User: The target is the RNase H type-1 domain-containing protein from Maleae.

Target sequence: MKVNVDASWIASSKSGYAGVVIRDHAGKFVAAKSGRVGAPSVAAAEAAAILLGCELAKELELESIIVESDSQENILNLTQGHLRGRWEAFPVISKALRLRGVFQDCRWSWVPRSANLAAHVLASRSNPEMCDVTWVNLPPSSLVHVLNKDGLPCPP

Starting minibinder: NSKEELRKEVERIKQEFFEKNGIKDEEKKKQVNNSIEFIVETSKSNKEAIDKVREYLDILEEALKAQQ

Backbone model:
Amino acid sequence: MKVNVDASWIASSKSGYAGVVIRDHAGKFVAAKSGRVGAPSVAAAEAAAILLGCELAKELELESIIVESDSQENILNLTQGHLRGRWEAFPVISKALRLRGVFQDCRWSWVPRSANLAAHVLASRSNPEMCDVTWVNLPPSSLVHVLNKDGLPCPP
Amino acid sequence: NSKEELRKEVERIKQEFFEKNGIKDEEKKKQVNNSIEFIVETSKSNKEAIDKVREYLDILEEALKAQQ
Repeated sequence: MKVNVDASWIASSKSGYAGVVIRDHAGKFVAAKSGRVGAPSVAAAEAAAILLGCELAKELELESIIVESDSQENILNLTQGHLRGRWEAFPVISKALRLRGVFQDCRWSWVPRSANLAAHVLASRSNPEMCDVTWVNLPPSSLVHVLNKDGLPCPP
Repeated sequence: NSKEELRKEVERIKQEFFEKNGIKDEEKKKQVNNSIEFIVETSKSNKEAIDKVREYLDILEEALKAQQ
């Protein structure tokens, strides 16, 4: 299972939204979630999206996941297990590392924004009515166009 | 005055952390300040703010010790 995560964050309010999209290895939509984020920095907001992705994967009882993020700094922290990134993000990174143990296999991977568009759209277009909502098997309408651009049509 | 008491206690806890752990890098200190300011701004009470600041710093301290 591939778990794509991203966050939007506004410096003036120190808040935004996290977006999570889970697809199988064939690119078929499995689940998505959005959540409100309060964070001291964009790095901490992006880390919160990673944690949300891990939590959704645990809730769905997935055994093997690859968490994909366009935050190189957070991915580096996750893969090395050290205080390498911004210290605003580390409490959230630490929680994600502790959750890793619930999976048979959990890998962290950096991806460019162009390979993370579905998560980016979800995080960027979230609003209070779409906050803290989980989708299973059928994607939110805001993602349908982006999922099709990823080139992986899903049969009904 | 309750705000001033909170700021004094948080400043004391922060400086104690920096001194205990030998934190001299000003950029890392700024990052800690950012996190503490966020905790203070988003907490519902002085007790909650202090508890969360201590929790944050404990997590950092544990990670610093694990780098040995």

All structures and outcomes here are computed predictions, with nothing measured in a lab.

In the first trial, what does arginine in place of the binder's Lys28 do?

Model: It is predicted to be tolerated, with no gain, so the parent sequence stays. From helix 2, either residue lies against the target's Trp87 and hydrogen-bonds to its Gly85 backbone. Both are long and positively charged, which probably makes them interchangeable.

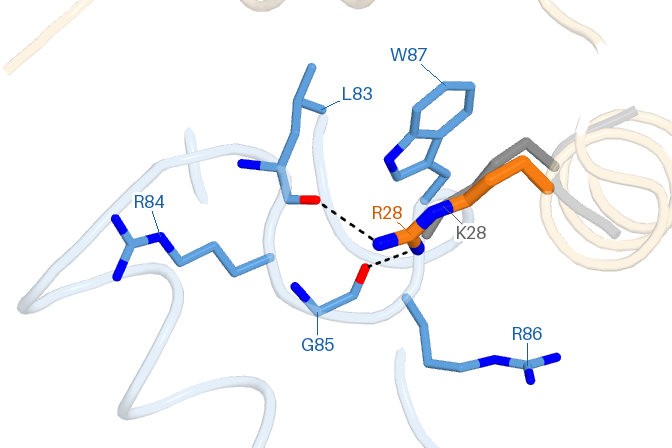
Arginine in place of Lys28, with the old side chain gray, the new one orange and target residues Leu83 to Trp87 blue. Only one of the repeated predictions is pictured each time, with dashes for its possible hydrogen bonds; a bond that most other predictions lack is treated as absent in the text.

User: And tryptophan in place of Lys28?

Model: That underperforms in silico. It still touches the target's Trp87 but loses the bond to Gly85, although binder Gln67 gains one to the target's Leu83 backbone. A flexible, charged side chain seems to suit this spot better than a bulky ring.

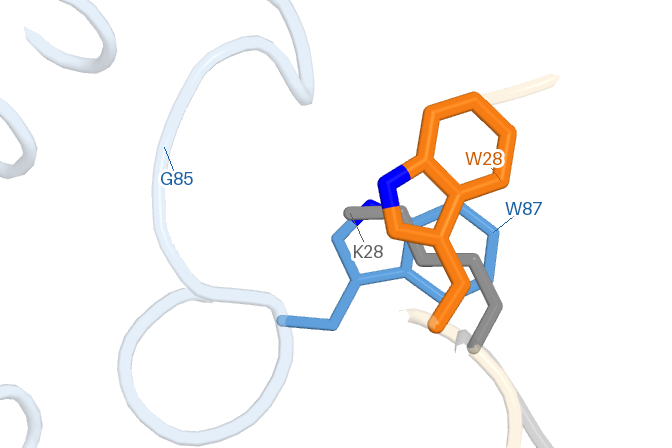
Tryptophan in place of Lys28, beside target Gly85 and Trp87.

User: What about alanine in place of Phe38, with leucine in place of Ile59?

Model: Predicted binding is weaker. On helix 2, Phe38 covers the target's Lys14, Gly38, Ala39 and Pro40, whereas alanine misses Gly38. On helix 3, Leu59 keeps the target's Pro91 but trades Phe90 for Lys95.

Salt bridges form to the target's Lys95 and Arg98, while one to its Lys14 and some packing on its Leu83 disappear. Reduced nonpolar contact may be the cost, but neither mutation can be blamed alone.

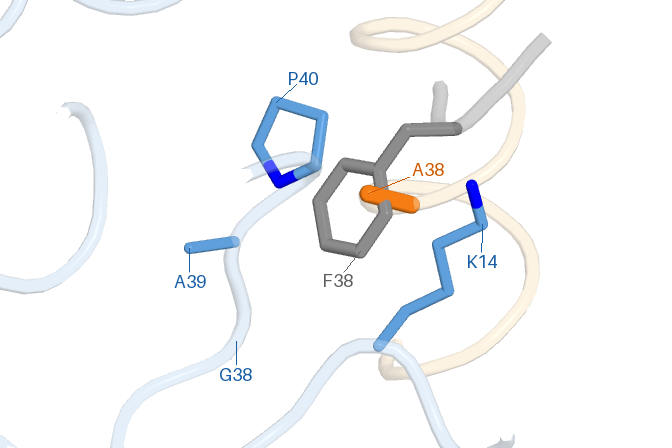
Alanine in place of Phe38, with target Lys14, Gly38, Ala39 and Pro40.

User: How does tryptophan in place of Phe38 fare?

Model: The predicted effect is neutral, so phenylalanine stays. The larger ring covers the same target residues, though binder Glu41 loses its salt bridge to target Lys14. Either aromatic ring appears adequate for this patch.

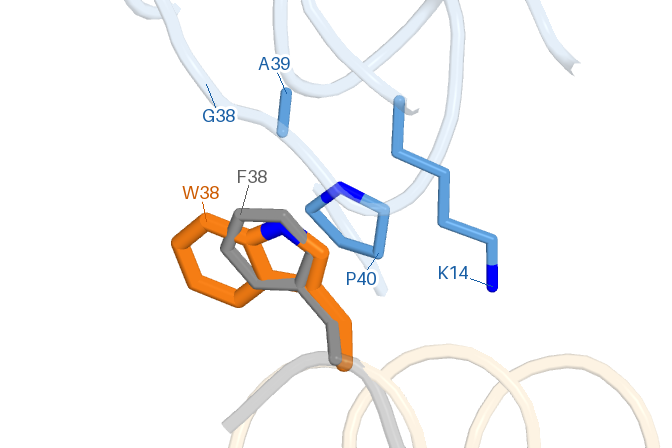
Tryptophan in place of Phe38, with target Lys14 and Gly38 to Pro40.

User: What happens with leucine in place of Ala63?

Model: It is predicted to be damaging. Both residues reach from helix 3 to the target's Leu83 and Phe90, but with leucine present, binder Ile59 loses touch with Phe90. The extra bulk may disturb a close fit.

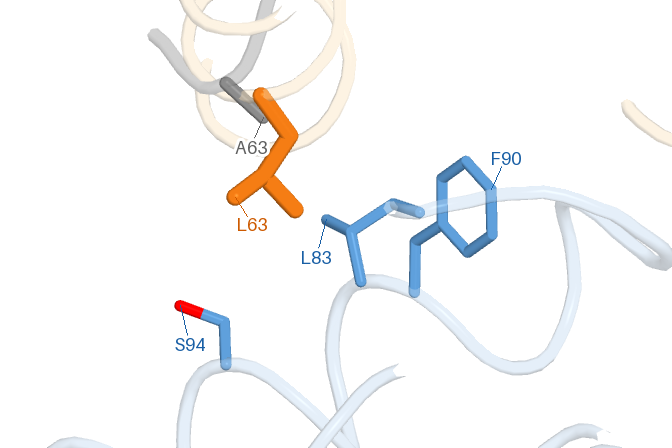
Leucine in place of Ala63, near target Leu83, Phe90 and Ser94.

User: And glutamate in place of Gln67?

Model: Predicted binding is about the same, and the starting design remains the parent sequence. At the end of helix 3, either residue only grazes the target's His82 and Leu83, so the new charge probably has little to act on.

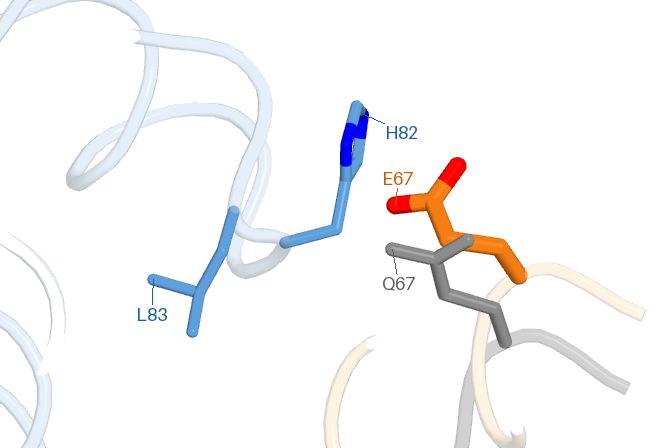
Glutamate in place of Gln67, near target His82 and Leu83.

User: What does valine in place of Leu60 do?

Model: It outperforms the parent sequence in silico and is carried forward. Like leucine, valine on helix 3 touches the target's Trp87. Binder Tyr56 now also rests against that tryptophan, and binder Gln67 hydrogen-bonds to the target's Leu83 backbone. The shorter side chain may let its neighbours settle around Trp87.

The gain comes despite binder Lys28 losing its bond to target Gly85, and binder Leu64 its contact with target Leu83.

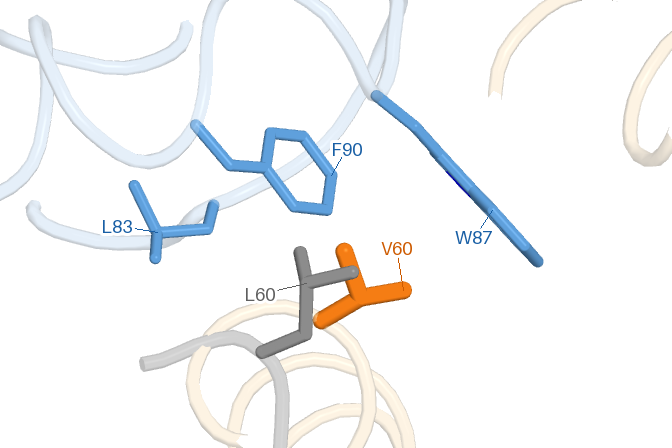
Valine in place of Leu60, with target Leu83, Trp87 and Phe90.

User: How about threonine in place of Tyr56?

Model: Predicted binding is far weaker. Tyr56, on helix 3, lies against the target's Trp87 and Pro91 and hydrogen-bonds to the Trp87 backbone. Threonine keeps only the Pro91 contact, probably because it is too short to reach further. Binder Lys28 regains its bond to target Gly85, without making up the loss.

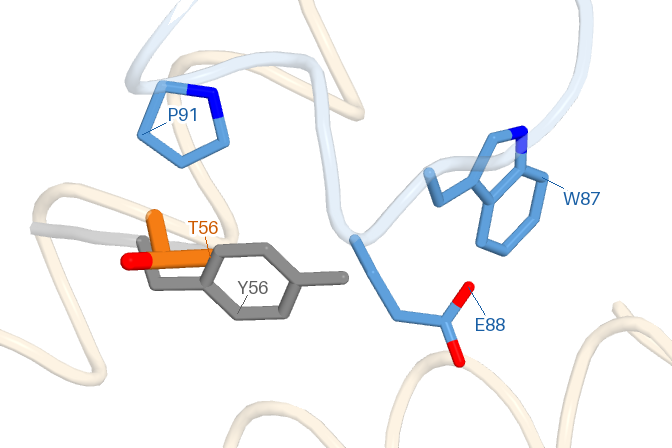
Threonine in place of Tyr56, with target Trp87, Glu88 and Pro91.

User: And phenylalanine in place of Tyr56?

Model: This mutation is predicted to be tolerated, though it is not adopted. The hydrogen bond goes with the hydroxyl, while the ring still meets the target's Trp87 and Pro91. Set beside the threonine trial, this suggests that the ring's packing matters much more than the bond.

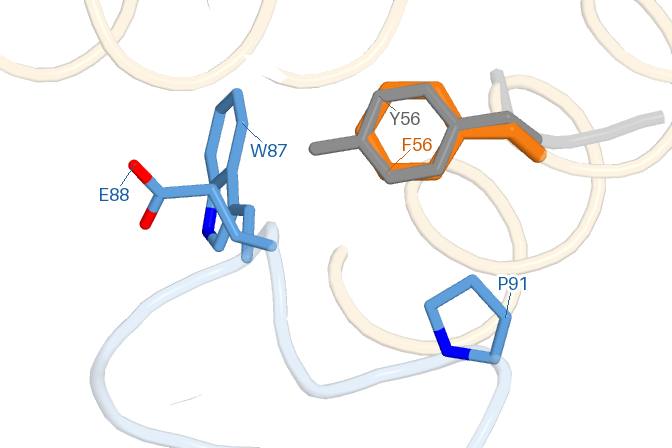
Phenylalanine in place of Tyr56, with target Trp87, Glu88 and Pro91.

User: What about glutamine in place of Lys30, plus glutamate in place of Gln31?

Model: The pair matches the parent sequence in silico and is not kept. Both sit on helix 2, where position 30 makes no lasting target contact either way. Glu31 retains glutamine's packing on the target's Arg86 and Glu88 and its bond to the Trp87 backbone.

It adds a salt bridge to Arg86 but brings negative charge close to Glu88, so attraction and repulsion may cancel. Binder Lys28 also recovers its bond to target Gly85.

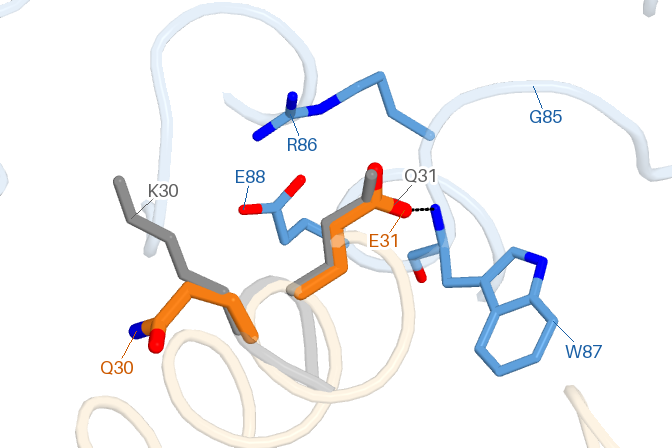
Glutamate in place of Gln31 and glutamine in place of Lys30, with target Gly85 to Glu88.

User: What does alanine in place of Glu4 do?

Model: Predicted binding is essentially unchanged, and the parent sequence stands. This helix 1 position has no steady contact with the target before or after.

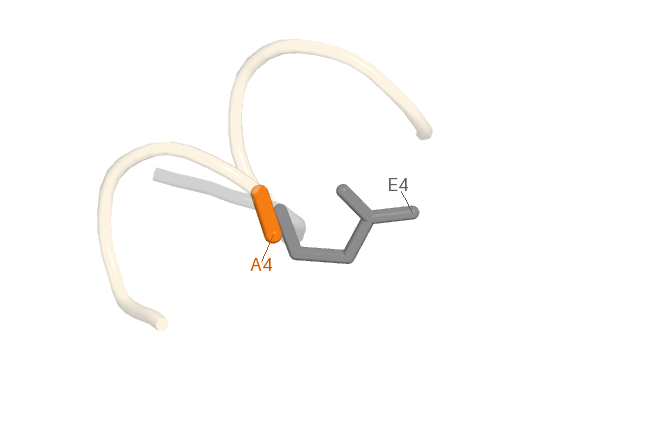
Alanine in place of Glu4, with no target residue close enough to draw.

User: And glutamine in place of Glu27, with valine in place of Ile59?

Model: The predicted effect is negative. Removing the charge at position 27, on helix 2, ends its salt bridge to the target's Arg86. Val59 still touches the target's Phe90 and Pro91 but offers less nonpolar surface. Either mutation, or both, could be responsible.

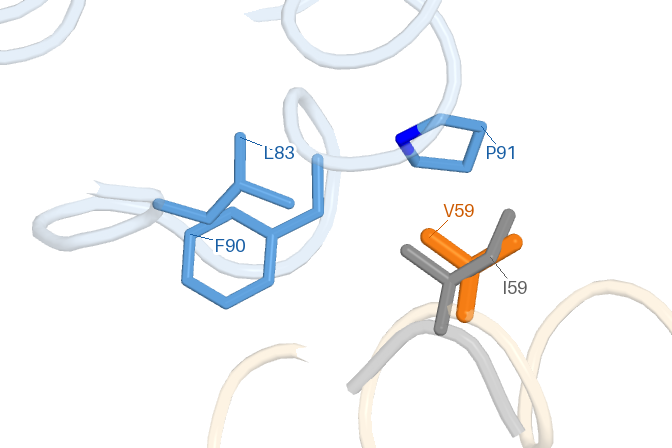
Valine in place of Ile59, near target Leu83, Phe90 and Pro91.

User: How do glutamate in place of Gln31 and phenylalanine in place of Tyr56 fare together?

Model: They are predicted to be tolerated, and the parent sequence stays. Glu31 again pairs with the target's Arg86 while sitting near the like charge of Glu88. Phe56 keeps the ring contacts without the hydrogen bond, and binder Lys28 regains its bond to target Gly85. Since Phe56 alone is neutral, Glu31 appears roughly neutral too.

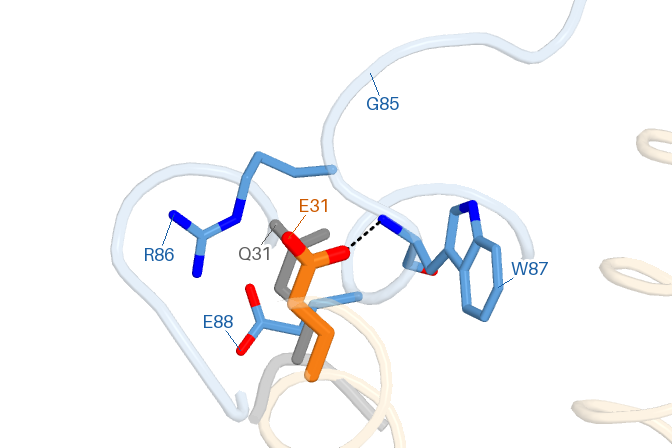
Glutamate in place of Gln31, with target Gly85 to Glu88.

User: What about tyrosine in place of Gln31, with isoleucine in place of Val60?

Model: This combination underperforms in silico. Tyr31 lies along the target's Arg86, Trp87 and Glu88 but lacks glutamine's backbone hydrogen bond, and binder Glu27 loses its salt bridge to Arg86. Ile60 reaches the target's Phe90 as well as Trp87. Lost polar contacts or added bulk could explain the result, and the trial does not separate them.

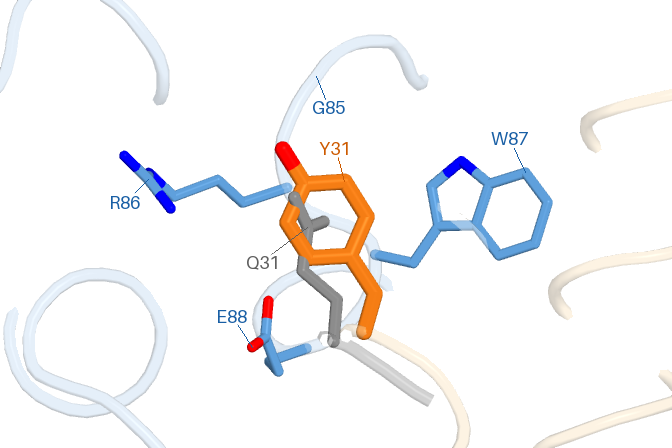
Tyrosine in place of Gln31, with target Gly85 to Glu88.

User: And glutamate in place of Gln31, with alanine in place of Val32?

Model: Predicted binding is stronger, and both mutations enter the parent sequence. Glu31 keeps glutamine's contacts and adds the salt bridge to the target's Arg86, still close to Glu88. Ala32, on helix 2, touches the target's Trp87 as valine does, and binder Lys28 again bonds to target Gly85.

Glu31 brings no gain in its other pairings, so the smaller residue at 32 may help by making room for Trp87. Alanine is not tried alone, however, and the gain may need both.

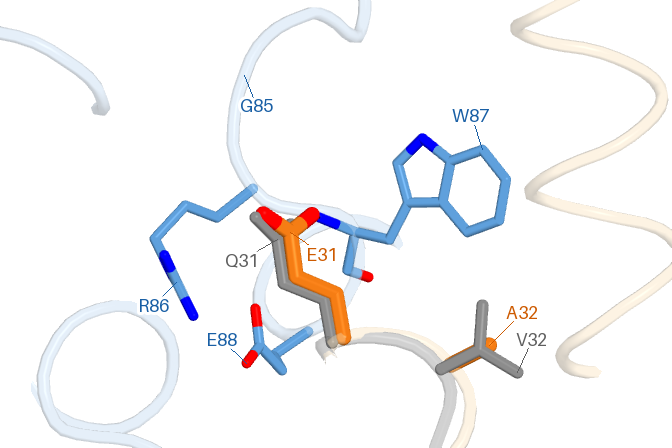
Glutamate in place of Gln31 and alanine in place of Val32, with target Gly85 to Glu88.

User: What happens with methionine in place of Phe17 and alanine in place of Tyr56?

Model: The predicted effect is strongly negative. Met17, on helix 1, preserves phenylalanine's contact with the target's Trp87. Ala56 loses both the packing and the hydrogen bond there, and scarcely reaches target Pro91. Binder Glu41 also loses its salt bridge to target Lys14, while binder Ile59 gains contact with target Ser94. Loss of the ring is a plausible cause, given the threonine trial, though Met17 may contribute.

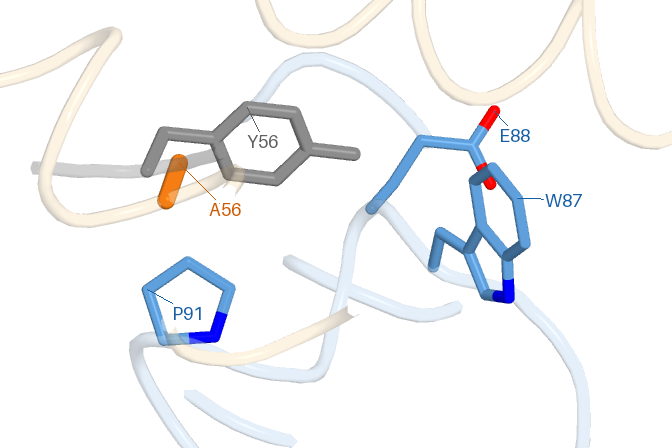
Alanine in place of Tyr56, with target Trp87, Glu88 and Pro91.

User: Which design comes out best, and what does this target want from a binder?

Model: The best carries glutamate in place of Gln31, alanine in place of Val32 and valine in place of Leu60. It far outperforms the starting design in silico.

Its sequence is: NSKEELRKEVERIKQEFFEKNGIKDEEKKKEANNSIEFIVETSKSNKEAIDKVREYLDIVEEALKAQQ

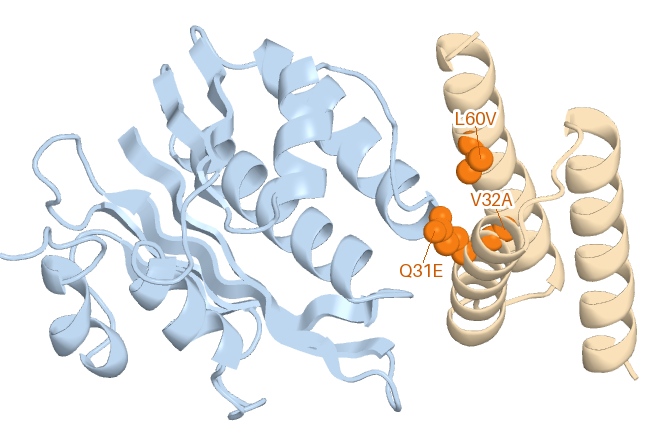
The whole final complex, with the target pale blue, the binder pale orange and side chains that differ from the start as orange spheres.

The predictions favor a largely nonpolar pocket around the target's Trp87, lined by binder Phe17, Ile23, Lys28, Ala32, Tyr56, Val60 and Leu64. They favor an aromatic ring at 56, with the hydroxyl optional, valine over leucine at 60, and lysine or arginine at 28. Alanine at 32 does well paired with Glu31, which bonds to the target's Trp87 backbone and pairs with its Arg86.

Around that pocket, they favor phenylalanine or tryptophan at binder position 38 against the target's Gly38 to Pro40, and Ile59 and a small Ala63 against its Phe90. In the best model, binder Glu37 and Glu41 pair with target Lys14, while binder Asn34 and Gln67 bond to the target's Glu88 and Leu83 backbone, respectively.

The predictions argue most strongly against losing the ring at binder position 56, and also against tryptophan at 28 and leucine at 63. Alanine at 38, tyrosine at 31, glutamine at 27, isoleucine at 60, methionine at 17 and replacements for Ile59 are less certain risks, since each appears only alongside another mutation.